# A minibinder against an HTH MerR-type domain-containing protein

The starting design is an 84-residue helical minibinder that lays its second and third helices against the target, an HTH MerR-type domain-containing protein from Leuconostoc. Every structure here is modeled, and every verdict on binding is a prediction from the modeled interface, not a measurement.

Target: MNSKPHPKKLLKVKKPTLDNMQFRIGELARMTGVSTRQLRYWEKQGYVSTIVRDDGQESRLYSFKAYVKVSVIKQYLDAGEALHDAVVAANVTLKDVKVIQHIMRTAFQGLEMHNDKLMVNLGFFDEQETKRLYVSIESGKVKYQLVDVPDEEPK

Starting design: MKKKIFQLLDRALALVDQVLEIAANGGSEEEQERLLEQAMQYVVEALDLFREYGDPEMTPDEFTDFFALLARIAQKIFYYVLNN

Computed backbone of the complex, before any changes:
Amino acid sequence: MNSKPHPKKLLKVKKPTLDNMQFRIGELARMTGVSTRQLRYWEKQGYVSTIVRDDGQESRLYSFKAYVKVSVIKQYLDAGEALHDAVVAANVTLKDVKVIQHIMRTAFQGLEMHNDKLMVNLGFFDEQETKRLYVSIESGKVKYQLVDVPDEEPK
Amino acid sequence: MKKKIFQLLDRALALVDQVLEIAANGGSEEEQERLLEQAMQYVVEALDLFREYGDPEMTPDEFTDFFALLARIAQKIFYYVLNN
């Protein structure tokens, strides 16, 4: 019986939409610790967007995505960044997280035990597939290791 | 009515915690989606009740607790979305 692990099928599984979670400005302010005056200013400057409404309603609604962005901006402000720099940093951070997530989902091959050490297999290092890249944590430090792939071993 | 609002958020938090556990163990993506959608429905229902009944009925401490719990649920959903 041949049973291969099923590859992660991110494109096949419809993720639930977060659009149903919508927040009024006062609710978002209390959730994030950012005042409503600040949120209105950030929206005016284009740092955060409100939900476009077809029915002409006057109240501002913020999506979950807006909540995330406001929260990340707030973290940079709390770390001492000026607002414009915090917005730039938040945009980079949110983009970088998605890139890192994609890299790990693509590269990660599994966990292995090498000489009683837990090693993370990150796949082939080189295009010719002659070396595998492993990562471990030793005494709280990340260690990298390249291991030669024997010619007789299947890819 | 206040108790119902907090019960809904407590249920949502429990479901999001289950989603995170299933994801960490490599469990069914369909089950993750179903439980997350149910959690979001509880959050939306709690928000609707809060908007109708909570504002005039809650003490300042209860307002703080409501938004702390709501933010906690939202933060966990954010974590799930980034890692899955």
């Amino acid at each position: 019986m041949n049973s291969k692990p099923h590859p992660k099928k991110l494109l096949k599984v419809k993720k639930p939409t977060l659009d149903n979670m919508q927040f009024r400005i006062g609710e978002l302010a209390r959730m994030t610790g950012v005042s409503t005056r600040q949120l209105r200013y950030w929206e005016k400057q284009g740092y955060v967007s409100t939900i476009v409404r077809d029915d002409g309603q006057e109240s501002r609604l913020y999506s979950f995505k807006a909540y995330v962005k406001v929260s990340v901006i707030k973290q940079y402000l709390d770390a001492g960044e000026a607002l414009h720099d915090a917005v730039v940093a938040a945009n980079v951070t949110l983009k970088d997280v998605k890139v890192i997530q994609h890299i790990m989902r693509t590269a990660f091959q599994g966990l292995e035990m090498h000489n009683d050490k837990l090693m993370v297999n990150l796949g082939f290092f080189d295009e010719q597939e002659t070396k595998r890249l492993y990562v471990s944590i030793e005494s709280g430090k990340v260690k990298y290791q390249l291991v030669d792939v024997p010619d007789e071993e299947p890819k | 009515m206040k108790k119902k609002i907090f019960q809904l958020l407590d249920r949502a938090l429990a479901l999001v915690d289950q989603v995170l556990e299933i994801a960490a163990n490599g469990g069914s993506e369909e089950e993750q989606e179903r439980l997350l959608e149910q959690a979001m429905q509880y959050v939306v229902e709690a928000l609707d009740l809060f908007r109708e009944y909570g504002d005039p009925e809650m003490t300042p401490d209860e307002f703080t607790d409501f938004f702390a719990l709501l933010a906690r649920i939202a933060q966990k959903i954010f974590y799930y979305v980034l890692n899955n």

On binder helix 2, Met40, Val43 and Val44 follow a target loop from Thr17 to Met21, Leu47 rests on target Phe23, and Arg51 reaches target Gln22, Arg24 and Glu27. Helix 3 mostly faces the target's helices, from binder Phe67 against Glu27 and Arg30 to binder Leu82 against Val97. Each step edits one binder residue in the parent, meaning the best design so far.

Step 1. The edit is valine 44 to serine, on helix 2, where the valine leans on target Asn20. Taken on its own, it appears to disfavor binding in the model, and the start remains the parent. The variant cannot be placed reliably, so there are no new contacts to read. Possibly this version of the interface depends on the valine's packing to hold the loop.

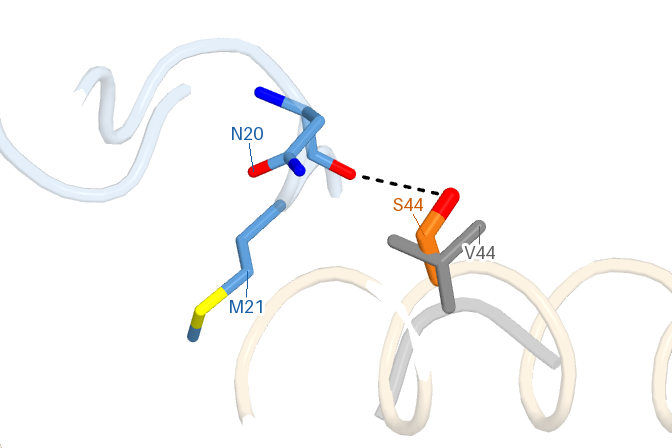
Valine 44 to serine, with the old side chain in gray, the new one in orange, and target Asn20 and Met21 in blue. Each close-up shows one of several predicted models, with close polar atoms joined by dashes; the description keeps to bonds found in a majority of the models.

Step 2. Methionine 40 to glutamate changes a helix 2 residue that lies against target Thr17, Leu18 and Met21. The variant is predicted to gain affinity, and it becomes the parent. Glu40 hydrogen-bonds to the backbone of target Asp19, Asn20 and Met21 while touching Leu18, Asn20 and Met21. Binder Glu33 also picks up target Lys15, and binder Leu36 picks up Leu18. The likely reason is that the loop offers backbone amides that a carboxylate satisfies much better than methionine can.

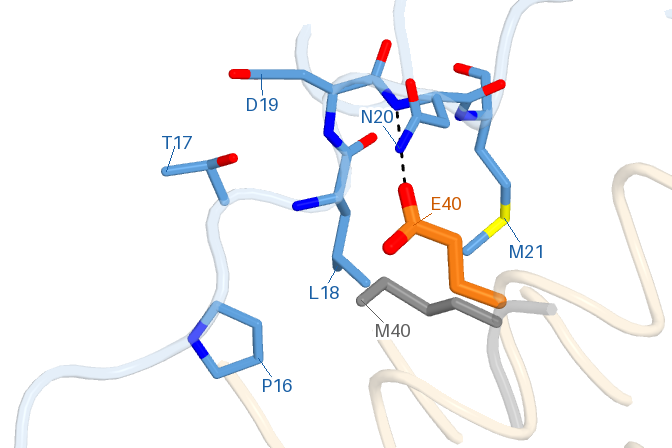
Methionine 40 to glutamate, beside the target loop from Pro16 to Met21.

Step 3. Next is arginine 51 to lysine, on helix 2. The arginine hydrogen-bonds to the backbone of target Gln22, forms a salt bridge with Glu27, and lies against Arg24 despite their like charges. When it comes to this edit, predicted binding gets far worse, and Arg51 stays. No dependable bound arrangement emerges. Since lysine keeps the charge, what matters is probably the flat guanidinium group, which can serve several partners at once.

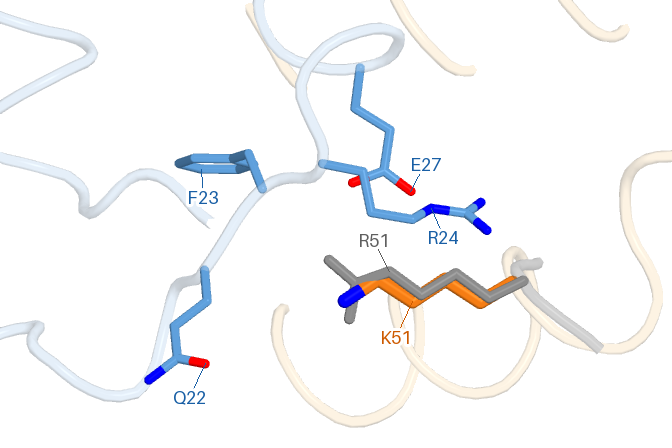
Arginine 51 to lysine, with target Gln22, Phe23, Arg24 and Glu27.

Step 4. On helix 3, the parent's Phe78 sits against target Val68 and Val72. What is modeled here is phenylalanine 78 to methionine, and it appears to enhance binding, so Met78 joins Glu40 in the parent. The methionine keeps target Val68, gives up Val72, and adds Tyr67 and Ser71. A flexible, unbranched side chain may follow this helical surface better than a rigid ring.

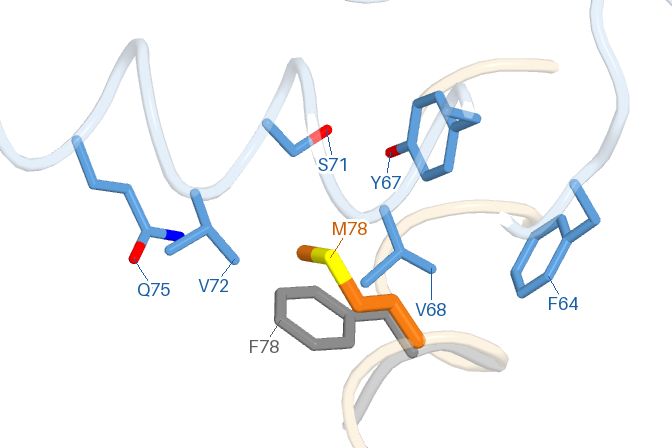
Phenylalanine 78 to methionine, facing target Tyr67, Val68, Ser71 and Val72.

Step 5. Methionine 78 to glutamate puts a charge where the methionine touches target Tyr67, Val68 and Ser71. By itself, the edit appears binding-neutral in the model, and the parent keeps Met78. Glu78 still contacts target Val68 and now hydrogen-bonds to Ser71 and Gln75 on the same target helix. Those bonds plausibly offset the lost packing and the cost of partly burying a charge.

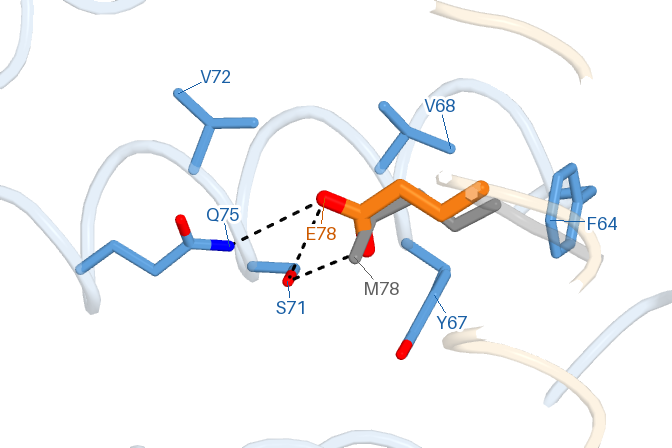
Methionine 78 to glutamate, with target Tyr67, Val68, Ser71 and Gln75.

Step 6. Valine 81 to alanine trims a residue near the end of helix 3 that only grazes target Leu18, Phe64 and Gln101. The variant is expected to keep the parent's affinity and is not carried forward. Ala81 has no lasting target contact, while target Met21 gains a contact with binder Glu40 and loses one with binder Val44. The valine's glancing contacts seem to contribute little.

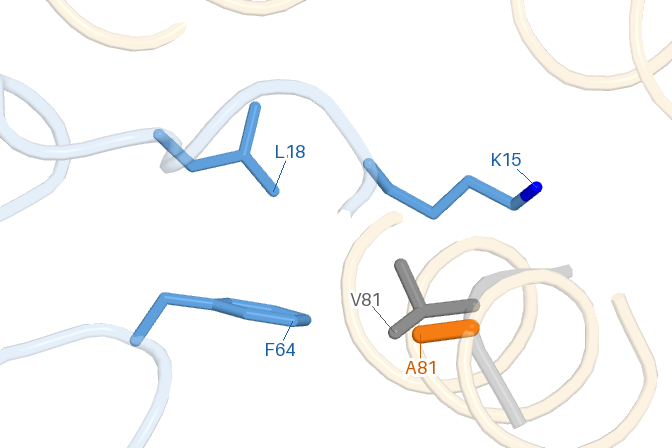
Valine 81 to alanine, near target Lys15, Leu18 and Phe64.

Step 7. Glutamate 37 to lysine reverses a charge on helix 2, where the glutamate rests on target Pro16. With this edit, predicted binding stays about where it was, and the parent is unchanged. Lys37 finds no steady partner on the target, which suggests that neither the proline contact nor the negative charge counts for much here.

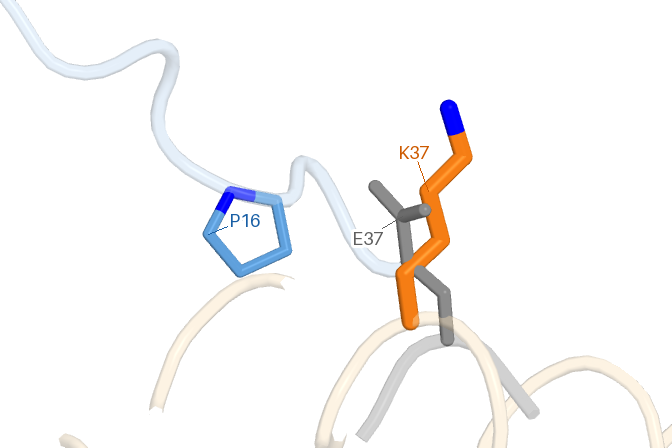
Glutamate 37 to lysine, beside target Pro16.

Step 8. The edit modeled here is methionine 78 to aspartate, replacing the side chain that covers target Tyr67, Val68 and Ser71. It appears to impair predicted binding severely and is dropped. The model gives no trustworthy placement. Because glutamate is tolerated, charge alone is an unlikely cause. Aspartate is probably too short to make the same compensating hydrogen bonds, and it is also a poorer helix former.

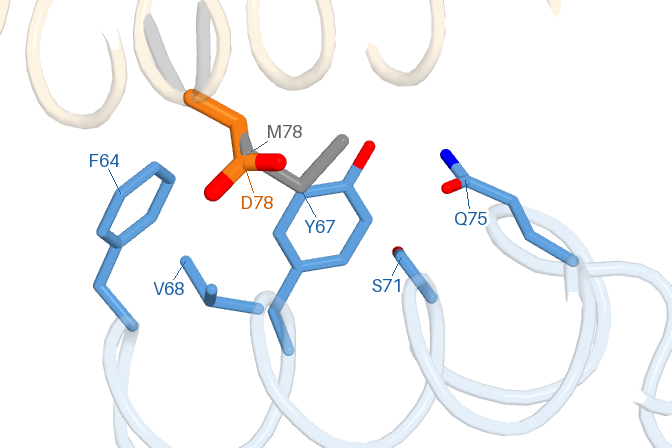
Methionine 78 to aspartate, laid onto the parent's pose, with target Tyr67, Val68, Ser71 and Gln75.

Step 9. Alanine 71 to leucine enlarges a helix 3 residue that meets target Met31. Taken alone, it appears to disfavor binding strongly in the model, so Ala71 stays. Leu71 touches both Met31 and Tyr67 of the target, but binder Gln75 loses a backbone hydrogen bond with Tyr67, and binder Val44 loses target Met21. The extra bulk may wedge apart surfaces that alanine lets close.

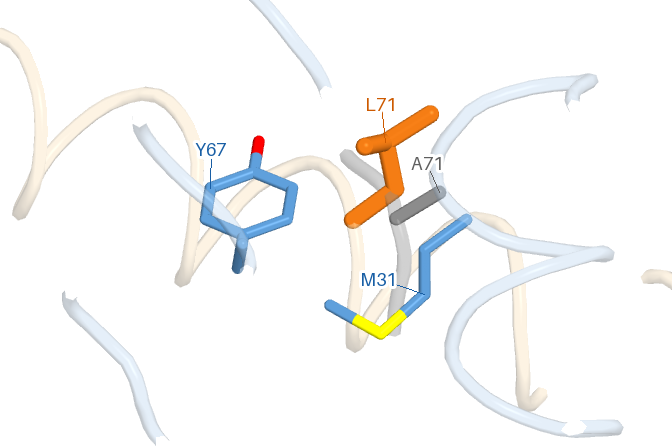
Alanine 71 to leucine, with target Met31 and Tyr67.

Step 10. Valine 44 to serine comes up again, now in a parent carrying Glu40 and Met78, where the valine touches target Asn20 and Met21. The variant is predicted to hold the parent's affinity and is not adopted. Ser44 stays against target Asn20 and hydrogen-bonds to its backbone. The contrast with step 1 shows that an edit's effect depends on its background. Perhaps this interface is secure enough for serine to settle and trade packing for a hydrogen bond.

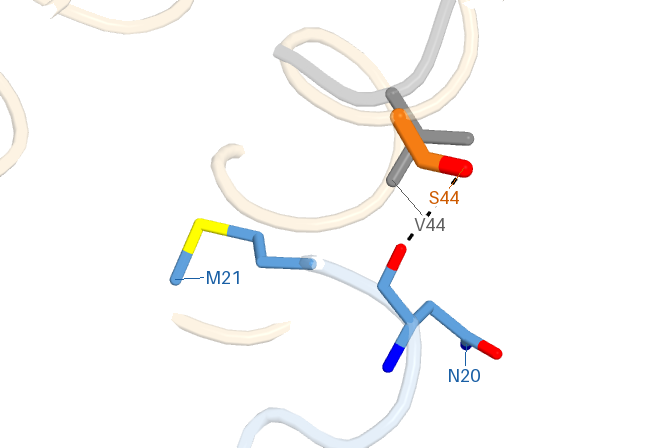
Valine 44 to serine, beside target Asn20 and Met21.

Step 11. Alanine 74 to valine adds bulk on helix 3, where the alanine contacts target Tyr67. As for predicted binding, it stays much as it was, and the parent keeps Ala74. Val74 reaches target Phe23, Met31, Phe64 and Tyr67, and binder Met78 and Val81 both gain Phe64. However, the backbone hydrogen bond between binder Gln75 and target Tyr67 goes, so the gains and the loss may cancel.

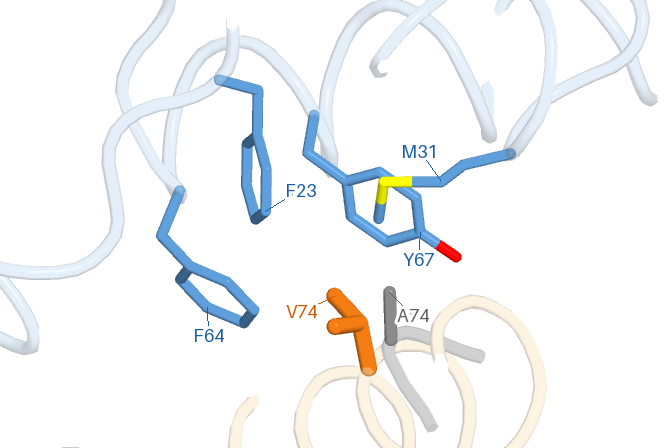
Alanine 74 to valine, among target Phe23, Met31, Phe64 and Tyr67.

Step 12. Binder Phe50, on helix 2, just brushes target Glu27. The modeled edit is phenylalanine 50 to arginine, which appears to leave binding unaffected and is not kept. Arg50 forms a salt bridge with Glu27 but also comes close to target Arg24. The attraction is probably offset by that repulsion, and binder Arg51 already gives Glu27 a partner.

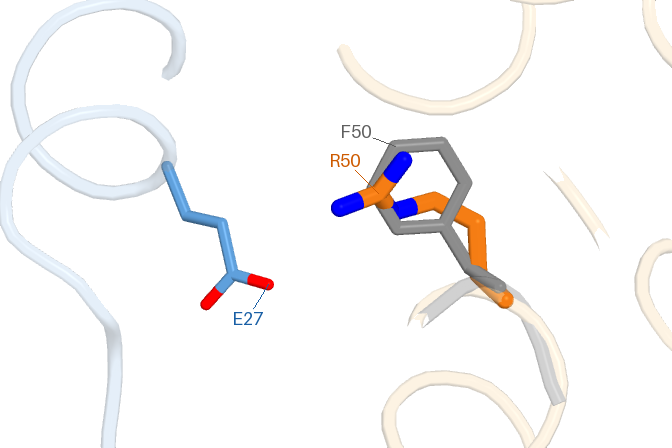
Phenylalanine 50 to arginine, with target Glu27.

Step 13. Methionine 78 to lysine brings a positive charge to the contact with target Tyr67, Val68 and Ser71. On its own, the edit appears to disfavor computed binding heavily, and Met78 stays. The binder shifts to a different pose, in which Lys78 has no persistent contact with the target. Lysine has enough length, so the likely trouble is its ammonium group, which may be unable to replace either methionine's packing or the hydrogen bonds glutamate accepts.

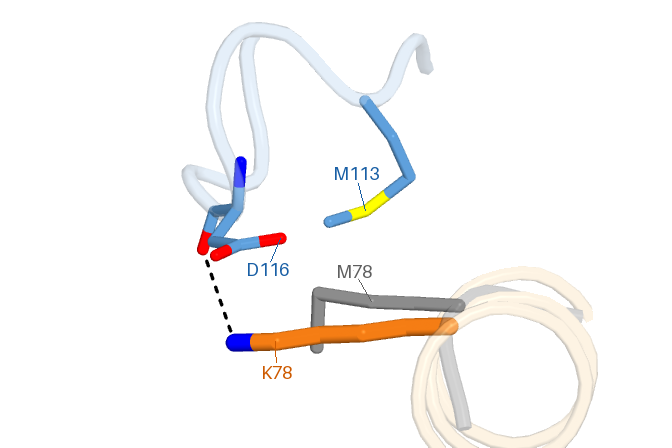
Methionine 78 to lysine, with the parent laid onto the variant's pose and target Met113 and Asp116 drawn.

Step 14. Glutamate 40 to leucine replaces a side chain that touches target Leu18 and Asn20 and hydrogen-bonds to the backbone of Asp19 and Asn20. The variant is predicted to lose affinity, so Glu40 remains. Leu40 lies against target Thr17, Leu18 and Met21, as the starting methionine does. Binder Glu33 and Leu36 let go of target Pro16, and Leu36 also loses target Leu18. This supports the idea that backbone hydrogen bonds hold the loop along helix 2.

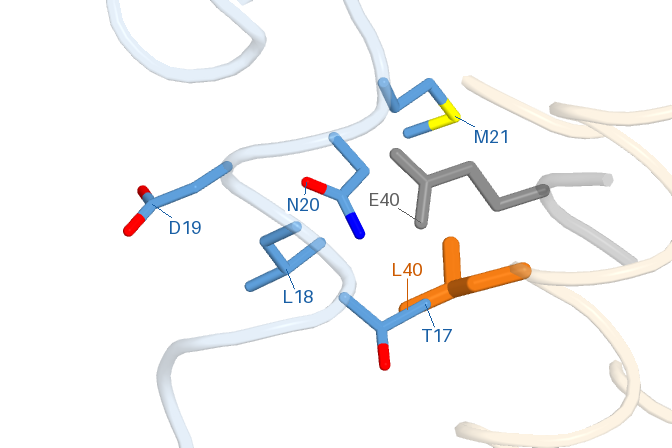
Glutamate 40 to leucine, along the target loop from Thr17 to Met21.

Step 15. Glutamine 75 to isoleucine changes the helix 3 residue that shares a backbone hydrogen bond with target Tyr67. In this case predicted binding gets much worse, and the edit is discarded. The complex is too uncertain to inspect, and a backbone bond does not by itself explain a side-chain preference. One possibility is that a beta-branched residue crowds the close approach to the tyrosine.

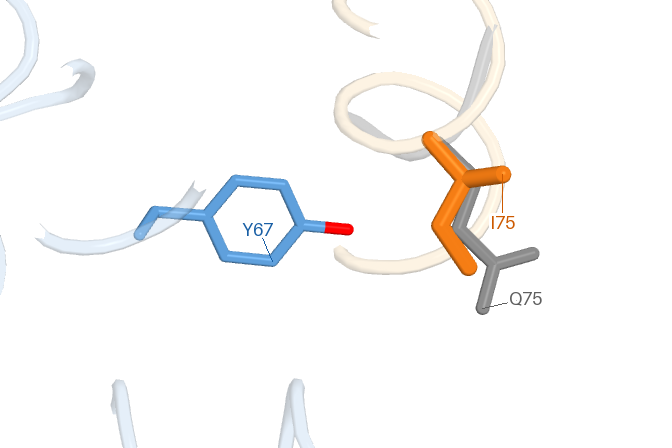
Glutamine 75 to isoleucine, laid onto the parent's pose beside target Tyr67.

Step 16. On helix 3, binder Phe67 lies across target Glu27 and Arg30. What is modeled is phenylalanine 67 to lysine, and it appears to impair binding greatly, so the parent keeps its ring. The variant has no convincing position on the target. Although lysine could in principle pair with Glu27, it probably loses broad packing on the aliphatic parts of both side chains and puts a positive charge near Arg30.

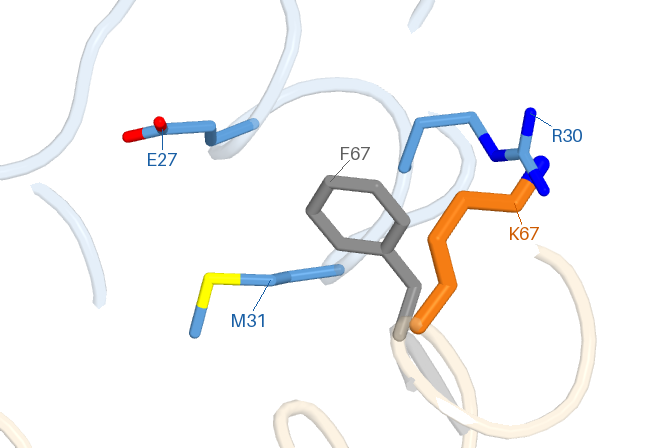
Phenylalanine 67 to lysine, laid onto the parent's pose, with target Glu27, Arg30 and Met31.

Step 17. Glutamate 29 to tryptophan places a large ring at the start of helix 2, where the glutamate hardly reaches target Lys12. Taken by itself, it appears neutral for predicted binding and is not carried forward. Trp29 makes no consistent target contact, presumably because the position is too peripheral for added size to help.

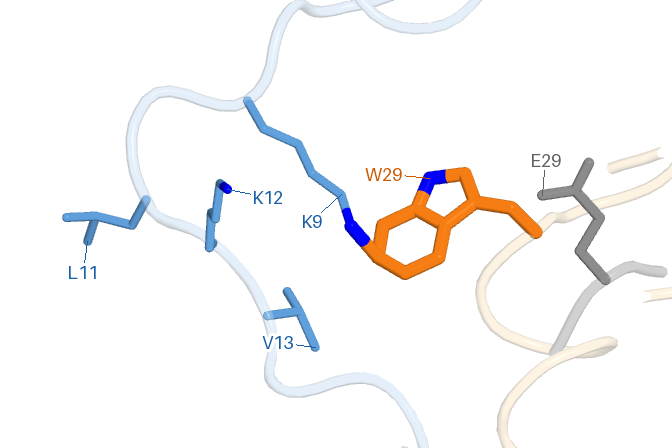
Glutamate 29 to tryptophan, near target Lys9, Leu11, Lys12 and Val13.

Step 18. Glutamate 40 to glutamine removes the charge from the residue that contacts target Leu18 and Asn20 and bonds to the backbone of Asp19 and Asn20. The variant is expected to match the parent's affinity, and Glu40 stays. Gln40 hydrogen-bonds to the backbone of target Thr17, Asp19, Asn20 and Met21 and touches Leu18, Asn20 and Met21, though binder Leu36 loses target Pro16. Hydrogen bonding at this reach therefore seems to matter more than charge.

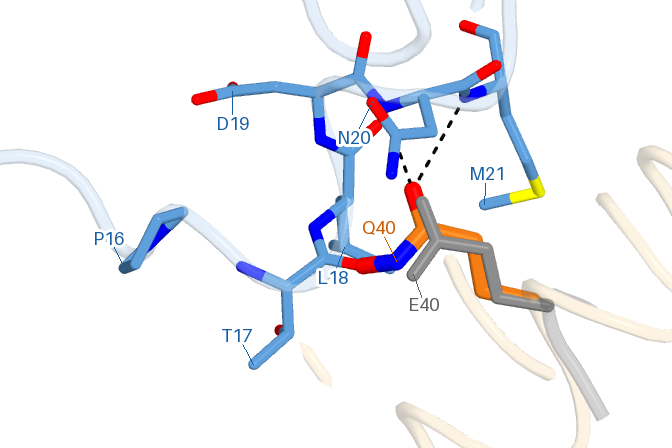
Glutamate 40 to glutamine, with the target loop from Pro16 to Met21.

Step 19. Valine 19 to leucine alters binder helix 1, at a position with no regular target contact. Here predicted binding stays about level, and the parent stands. Leu19 likewise stays clear of the target, which probably explains the result. Binder Glu40 gains a contact with target Met21, to no evident effect.

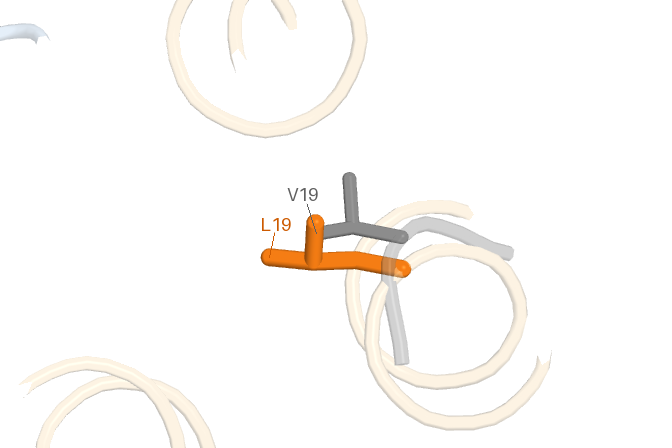
Valine 19 to leucine, with no target residue near enough to draw.

The best design overall is the parent from step 4, carrying methionine 40 to glutamate and phenylalanine 78 to methionine. It is predicted to bind far better than the start, and its interface is modeled with confidence.

Final design: MKKKIFQLLDRALALVDQVLEIAANGGSEEEQERLLEQAEQYVVEALDLFREYGDPEMTPDEFTDFFALLARIAQKIMYYVLNN

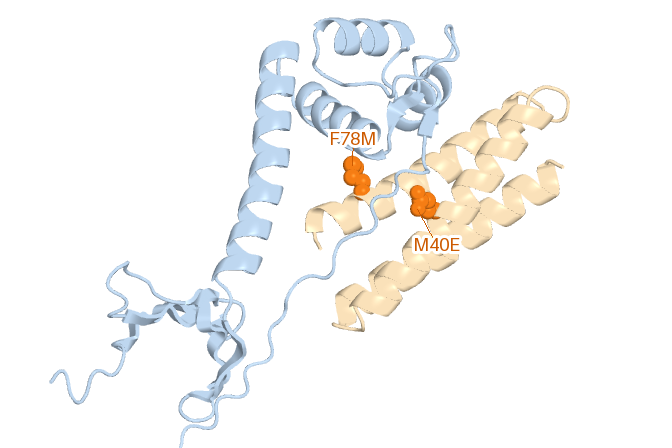
The final complex, with the target in pale blue, the binder in pale orange, and binder Glu40 and Met78 as orange spheres.

Along binder helix 2, the predictions favor glutamate or glutamine at position 40, hydrogen-bonded to the target backbone around Asp19 and Asn20, over methionine or leucine. They also favor arginine at 51, linking target Gln22, Arg24 and Glu27. Binder Leu36, Val43, Val44 and Leu47 supply the surrounding packing, though of these only position 44 is tested, and it tolerates serine only in the improved background.

Along helix 3, the predictions favor phenylalanine at 67, a small residue at 71 against target Met31, and glutamine at 75 beside target Tyr67. Position 74 accepts alanine or valine, and the untested Leu70 and Ile77 add hydrophobic contact. Position 78 suits methionine, with glutamate about as good. The choices to avoid, on these predictions, are lysine at 51, 67 or 78, aspartate at 78, leucine at 71 and isoleucine at 75. The edits tried at binder positions 19, 29, 37, 50 and 81, at or beyond the rim of the interface, make little predicted difference.